Target, a bacterial serine hydrolase family protein (possibly one domain of it): MKNALILHGIMGRAGGNWMQWLHDELTKRSYKVLMPQLPNPDHPDRNGWLGFLKNITKDIDFLQLTIVGHSLGVTSALDLIESENKVLKLLISVSGFSKPYGLELNEYFLKIKKIDMKKAGSLIKKVVVIHSDNDPYVAQWALKDLADSFGVDPIIIKNGGHINSDAGFTKFPLLLELLKEK

Starting design, a 65-residue minibinder: TLDEILDLMDEVDSASRKQIQRRVRRIVRKMKDSNGSSSEKKREHRALIRLQRRLRRRRGIHIEI

Computed backbone of the complex, before any changes:
Amino acid sequence: MKNALILHGIMGRAGGNWMQWLHDELTKRSYKVLMPQLPNPDHPDRNGWLGFLKNITKDIDFLQLTIVGHSLGVTSALDLIESENKVLKLLISVSGFSKPYGLELNEYFLKIKKIDMKKAGSLIKKVVVIHSDNDPYVAQWALKDLADSFGVDPIIIKNGGHINSDAGFTKFPLLLELLKEK
Amino acid sequence: TLDEILDLMDEVDSASRKQIQRRVRRIVRKMKDSNGSSSEKKREHRALIRLQRRLRRRRGIHIEI
């Protein structure tokens, strides 16, 4: 069974940006797709998001799971991977990060704990990191640091902004190409 | 930056979606680069949360970060 988990970021919603489109495309491709509304998205509790994710994935084989996270959703994906201590098939990070970068909006969340990126990396069979060269919210060094932590070269989207609806991303076909290659 | 948040909050019903998106991007960029005190940053953070909730409530506008 091919499984996908699609995770929004802070102030986000299930199916926002390109996520509803991806959900529908993967459903057509025989994926069982989880695209949850994470609780209290405007001021999330980090342990609350982790507990929610553990509950909805408790019966999923992580070796058959792809996680596609956007922004802060990637941080929670990494929390899940580290906490479950299970080998994940594929992580795709879109504008994701794991460290505080000086934005008060999410700094409280990011400072609650430090992910052991070496451990997390050892638990993921393949990592793809995607970000733009002009993200208006996330510092470029924080985006780069995520790729560096996994030892991968990022896919950089020129003028992609936050890779959200505001930047024109209500679809993101590259994600389908990356999922074919696994 | 607080003044910019409060100005946009007052204009929520009249500003175009494109103007709102541009102003929120500018606000968050300035908050990221701010040298303000901890208390000033927290006031700006709370104000931004209120703005985002008002945008969703009054306009159905979701600016996801």

The site on the target consists mostly of loops. It offers nonpolar side chains (Ile10, Met11, Leu103, Leu105), aromatic rings (Tyr101, Tyr137), acidic groups (Asp42, Glu104, Asp166) and the basic Arg13. The binder meets it with its second and third helices and its C-terminal loop. All structures and binding effects described here come from computation, and none has been measured.

## Candidate 1: R53L/I65G

Predicted affinity decreases with R53L/I65G. In the starting design, Arg53 on helix 3 forms a salt bridge with the target's Asp42. The terminal Ile65 rests against the target's Ile10, Leu105 and Tyr137, while its backbone hydrogen-bonds to Ile10 and Ser71. Leucine has no charge and glycine no side chain, so either loss could matter, but the model cannot place this candidate reliably.

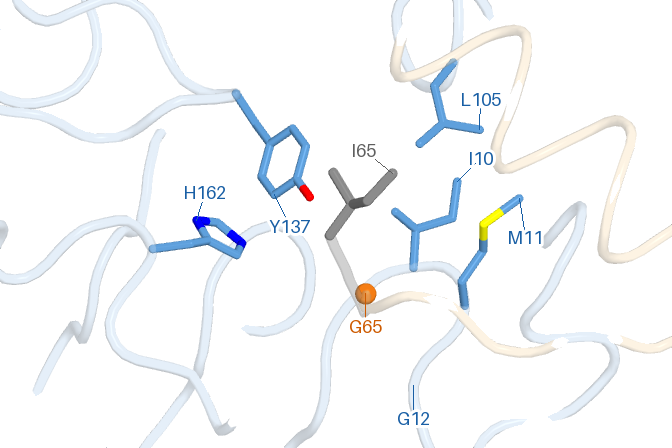
I65G near target Ile10, Leu105 and Tyr137, with the old side chain in gray, the new residue in orange and the target in blue. The close-ups each come from a single predicted structure, whose polar contacts are dashed; the text counts only contacts that most of the models share.

## Candidate 2: I63R/E64R

The loop mutations I63R/E64R are predicted to be deleterious. Ile63 only grazes the target, whereas Glu64 forms a salt bridge with the target's Arg13 and a hydrogen bond with Asn17. The new binding mode is uncertain, though added positive charge near Arg13 is plausibly unfavorable.

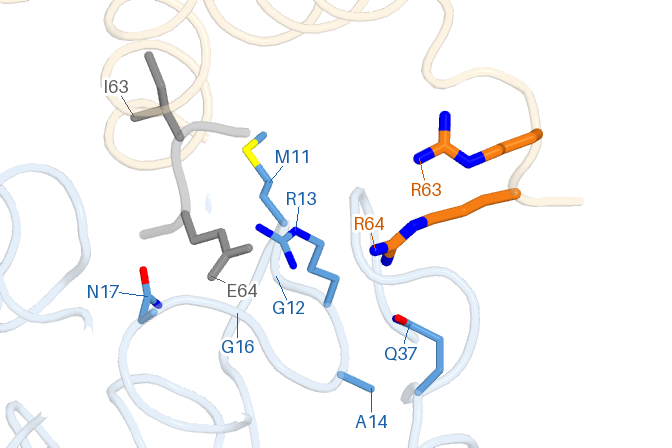
I63R/E64R overlaid on the earlier pose, near target Met11, Arg13 and Asn17.

## Candidate 3: R56N/I63Q

R56N/I63Q lowers predicted affinity. Arg56 on helix 3 shares the target's Asp42 with Arg53, and a short, neutral asparagine cannot supply that salt bridge. Position 63 also turns polar, and without a dependable pose the two effects cannot be separated.

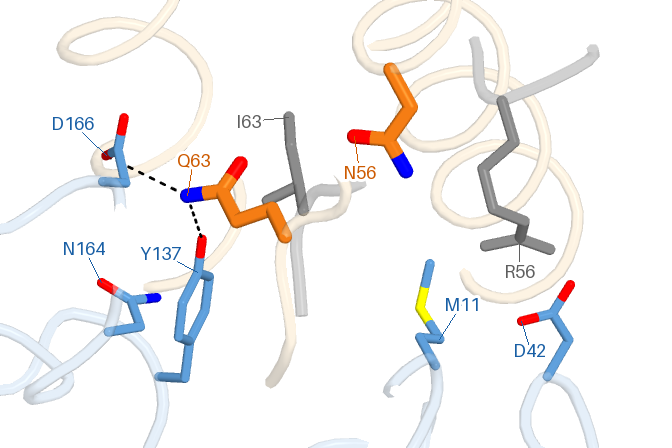
R56N/I63Q with target Met11, Asp42 and Tyr137.

## Candidate 4: E64R

On its own, E64R is predicted to be deleterious. No clear binding geometry emerges, but the charge reversal suggests a cause: attraction to the target's Arg13 becomes repulsion. This mutation may account for the result of candidate 2.

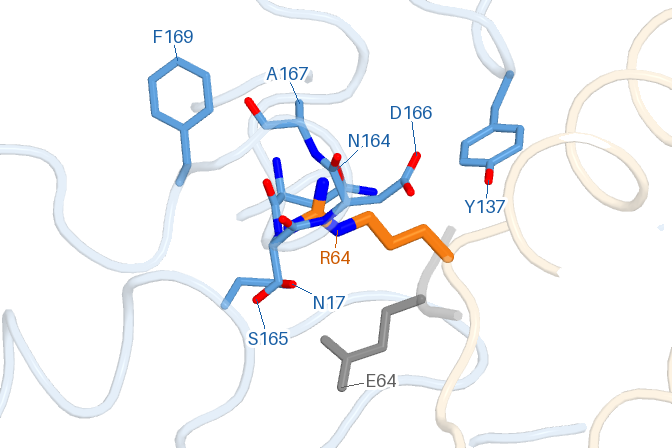
E64R overlaid on the earlier pose, near target Asn17, Asn164 and Asp166.

## Candidate 5: K32R

With K32R, predicted affinity increases greatly. Lys32 on helix 2 lies against the target's Tyr101 and Tyr137 and hydrogen-bonds to the Tyr137 backbone. Arginine keeps that bond and the Tyr101 contact, trading the packing on Tyr137 for Leu103 and Ala139. Its broad, flat guanidinium group probably fills this space better while still donating a hydrogen bond. This becomes the best design so far, the basis for further mutation.

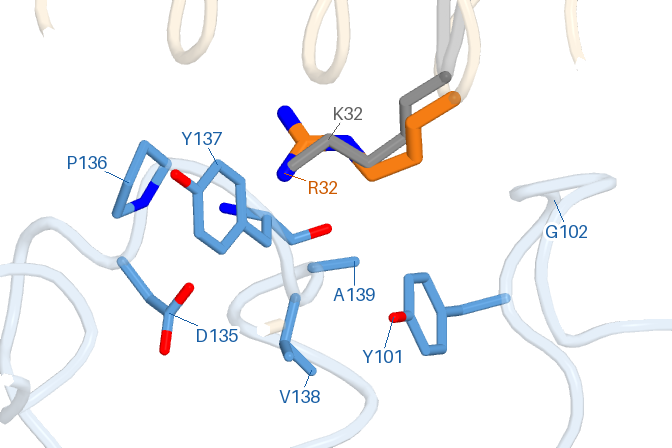
K32R among target Tyr101, Tyr137 and Ala139.

## Candidate 6: R32L/E64R

Predicted affinity falls steeply for R32L/E64R, and the complex is poorly defined. A leucine side chain cannot reproduce the hydrogen bond from Arg32 to the target's Tyr137 backbone. However, the charge reversal at position 64 is also present, so the cost of Leu32 alone is unknown.

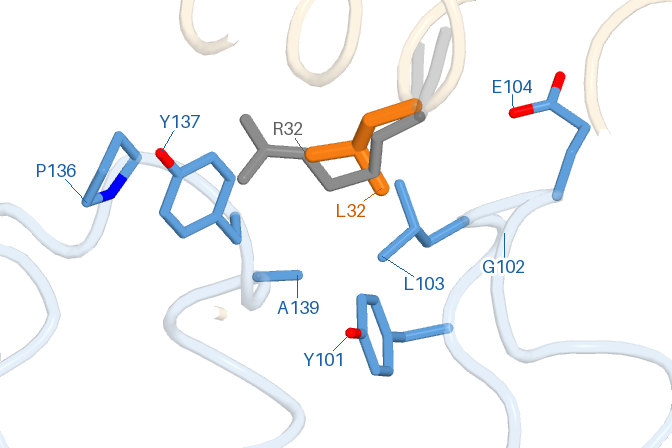
R32L beside target Tyr101, Leu103 and Tyr137.

## Candidate 7: K41F

K41F is predicted to be strongly deleterious. Lys41 on helix 3 lies against the target's Glu104, and an aromatic ring is presumably a poorer neighbor for a carboxylate. The candidate has no trustworthy pose, and this modest contact does not fully explain so large an effect.

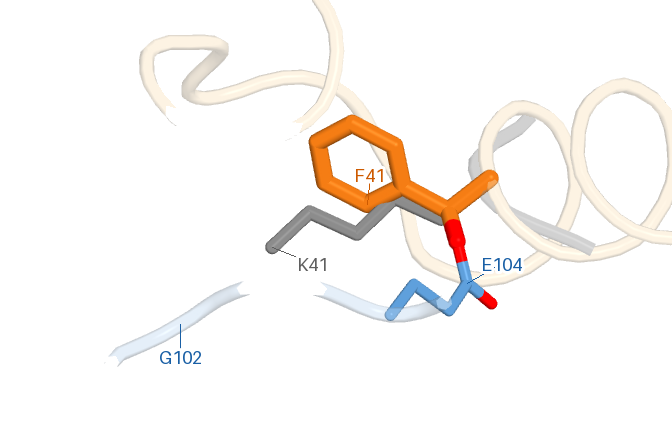
K41F near target Gly102 and Glu104.

## Candidate 8: S38L/Q52N

S38L/Q52N, both on helix 3, is predicted to be beneficial. Ser38 has no stable target contact, and Leu38 just brushes Glu104. Gln52 rests on the target's Met11, which the shorter Asn52 scarcely reaches. Elsewhere, the binder's His45 gains a hydrogen bond to Glu104, and its Leu48 settles against Met11 and Leu105. The benefit may therefore come indirectly, through a better-seated helix. Both mutations are carried forward.

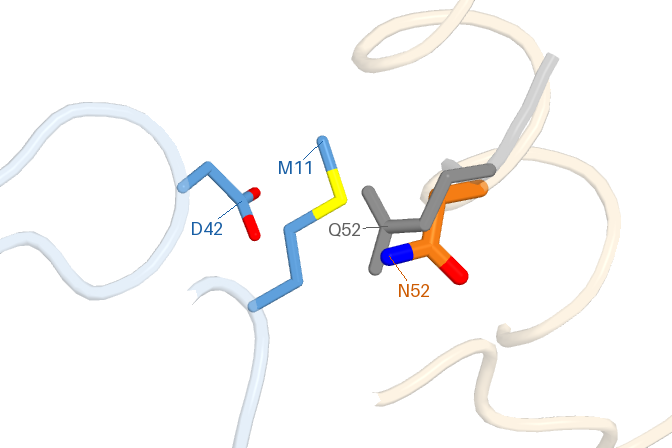
Q52N beside target Met11 and Asp42.

## Candidate 9: R53P

R53P causes a large decrease in predicted affinity. The salt bridge to the target's Asp42 disappears, and proline, lacking a backbone NH, probably distorts helix 3. Consistent with this, the binder's His45 loses its bond to Glu104 and Ile49 leaves Asp42. New contacts, including a hydrogen bond from Asn52 to Asp42, do not compensate.

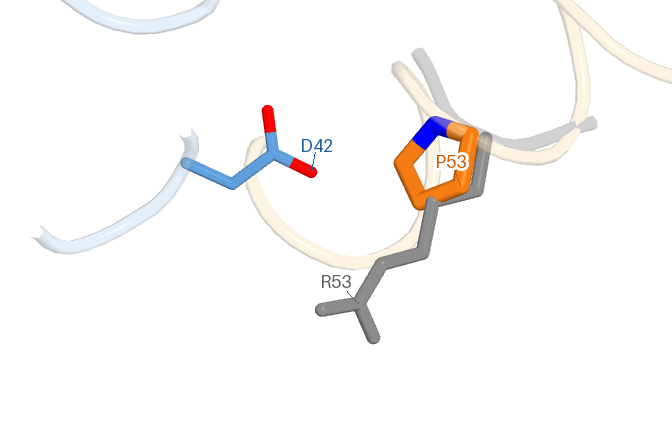
R53P next to target Asp42.

## Candidate 10: I63V/E64R

I63V/E64R is predicted to be highly deleterious. Valine is a conservative replacement for Ile63, which hardly meets the target's Met11. Although the pose is unresolved, the likelier cause is again the loss of Glu64 as a partner for the target's Arg13.

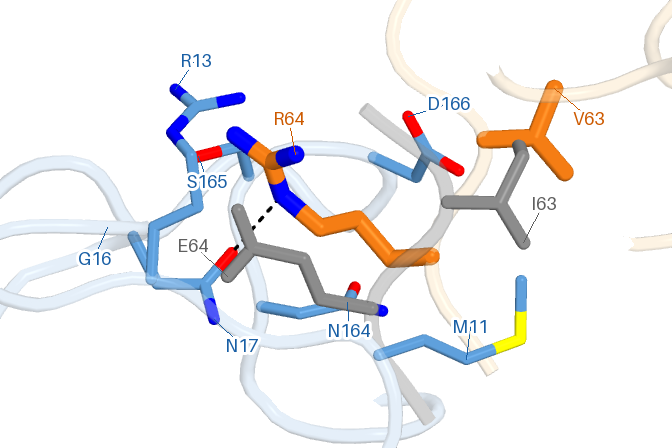
I63V/E64R near target Met11, Arg13 and Asn17.

## Candidate 11: E64H/I65L

Predicted affinity drops sharply with E64H/I65L. Leu65 preserves the contacts of isoleucine and adds a backbone hydrogen bond to the target's Ser71. His64 stays against Gly12 and bonds to Asn164 through its backbone, but loses the Arg13 salt bridge and the Asn17 hydrogen bond. This points to the missing carboxylate, although a cost from Leu65 cannot be excluded.

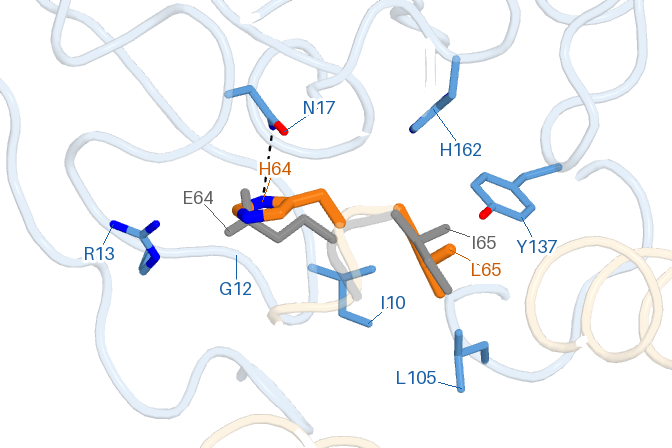
E64H/I65L with target Ile10, Arg13, Asn17 and Tyr137.

## Candidate 12: V28L

For V28L, the prediction is a large decrease in affinity. Val28 on helix 2 fits against the target's Leu103 and Tyr137, whereas leucine retains only Tyr137. The binder's Arg25 also loses contact with Tyr137, and Arg32 loses both Tyr101 and its bond to the Tyr137 backbone. The larger side chain appears to push its neighbors out of place.

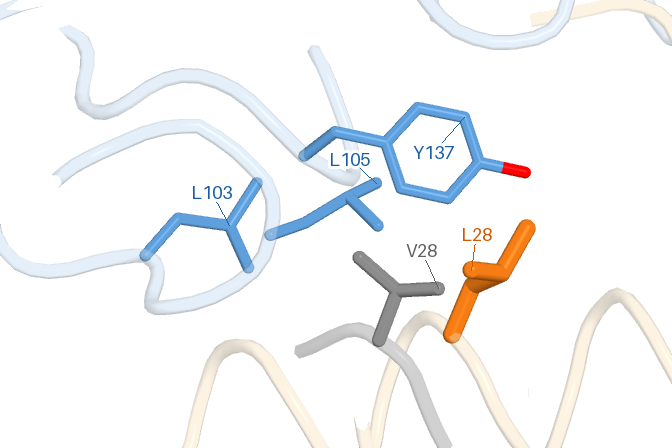
V28L facing target Leu103, Leu105 and Tyr137.

## Candidate 13: H45Q

H45Q increases predicted affinity. His45 on helix 3 hydrogen-bonds to the target's Glu104 and touches Leu105 and Tyr108. Glutamine gives up Tyr108 but lies along Glu104 and Leu105, bonding to the backbone of both, and the binder's Lys42 gains a salt bridge with Glu104. A flexible amide seems to suit this exposed backbone better than a rigid ring. The mutation joins the best design so far.

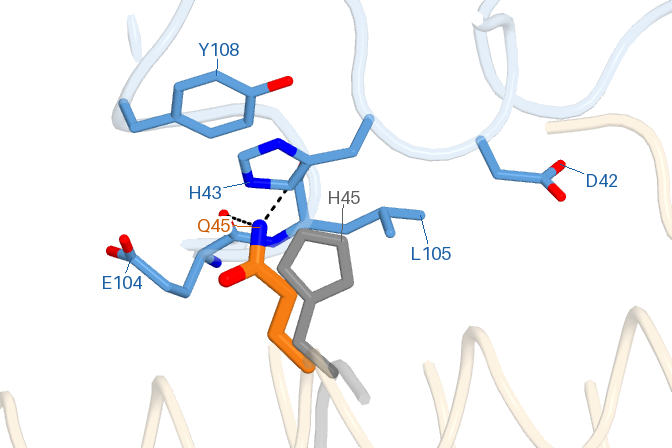
H45Q near target Glu104, Leu105 and Tyr108.

## Candidate 14: Q21H/L48F

The pair Q21H/L48F is predicted to be beneficial. On helix 2, His21 rests against the target's Asp166 just as glutamine does. On helix 3, Leu48 at this stage contacts only Leu105, while phenylalanine spans Met11 and Leu105. Better coverage of this nonpolar patch is a plausible cause, though neither mutation is tested alone. Gln45 loses its bond to the Leu105 backbone, but the net gain carries both mutations forward.

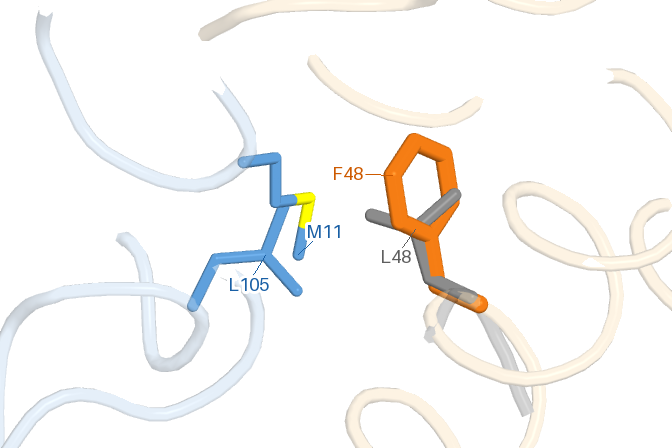
L48F with target Met11 and Leu105.

## Candidate 15: H21G/I49A

Predicted affinity decreases for H21G/I49A. Gly21 nearly loses contact with the target's Asp166, and Ala49 on helix 3 no longer reaches Asp42 and His43 as isoleucine does. The binder's Arg53 loses its salt bridge, and His62 its hydrogen bond to Arg13. Reduced packing, or the poor helix propensity of glycine, may loosen the interface.

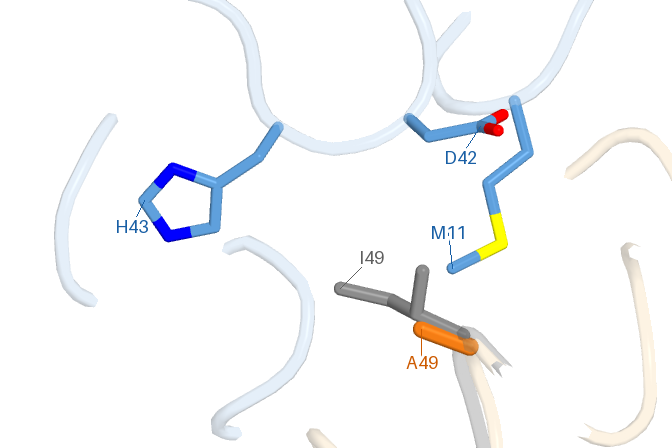
I49A near target Met11, Asp42 and His43.

## Candidate 16: R29H

R29H is predicted to be neutral and is not retained. Arginine and histidine at this helix 2 position both just skim the target's Pro136, so there is probably little to gain or lose.

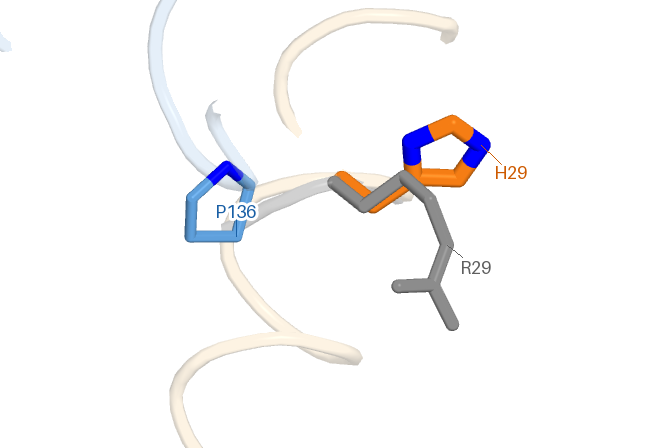
R29H beside target Pro136.

## Candidate 17: R32Q/Q45Y

R32Q/Q45Y reduces predicted affinity. Gln32 keeps only the target's Tyr101, losing Leu103, Ala139 and the Tyr137 backbone bond. Tyr45 hydrogen-bonds to His43 instead of the Glu104 backbone. The binder's Lys42 loses its salt bridge with Glu104, and its Glu44 comes close to that like charge. Either mutation could contribute.

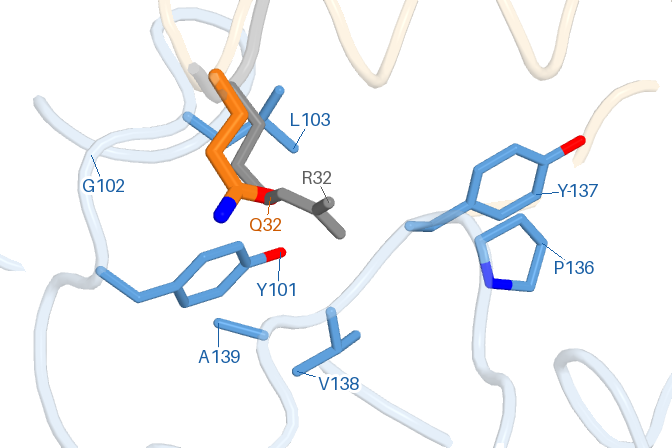
R32Q among target Tyr101, Leu103, Tyr137 and Ala139.

## The final design

The best design overall is candidate 14, carrying Q21H/K32R/S38L/H45Q/L48F/Q52N. Its interface is modelled with confidence, and its predicted affinity is far higher than that of the starting design.

Final sequence: TLDEILDLMDEVDSASRKQIHRRVRRIVRKMRDSNGSLSEKKREQRAFIRLNRRLRRRRGIHIEI

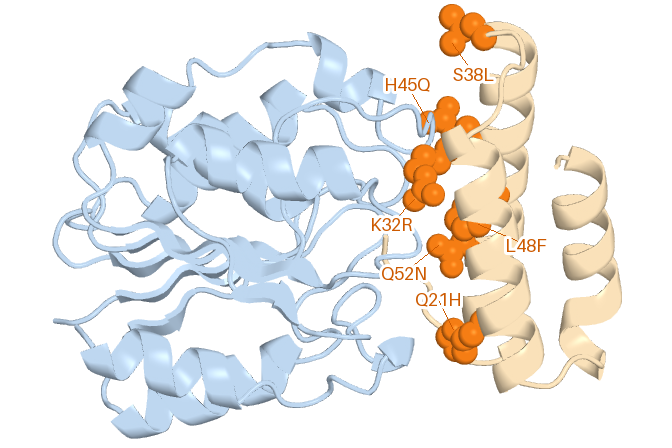
The final complex, with the target in pale blue, the binder in pale orange and side chains that differ from the start as orange spheres.

On helix 2, the predictions favor a compact valine at position 28 against the target's Leu103 and Tyr137, and an arginine at 32 that packs on Tyr101 and bonds to the Tyr137 backbone. His21 and Arg25 meet the target's Asp166, while position 29 appears tolerant.

On helix 3, they favor lysines at 41 and 42 beside the target's Glu104, a glutamine at 45 for its backbone, and arginines at 53 and 56 for Asp42. Large nonpolar residues at 48 and 49 also appear useful, on evidence from paired mutations. In the terminal loop, they favor an acidic residue at 64 for the target's Arg13, with Ile65 packed against Ile10 and Tyr137.

The changes predicted to be harmful, and so best avoided, include positive charge at 64, extra bulk at 28, phenylalanine at 41 and proline at 53. Even a conservative mutation should be judged by what it does to the contacts of its neighbors.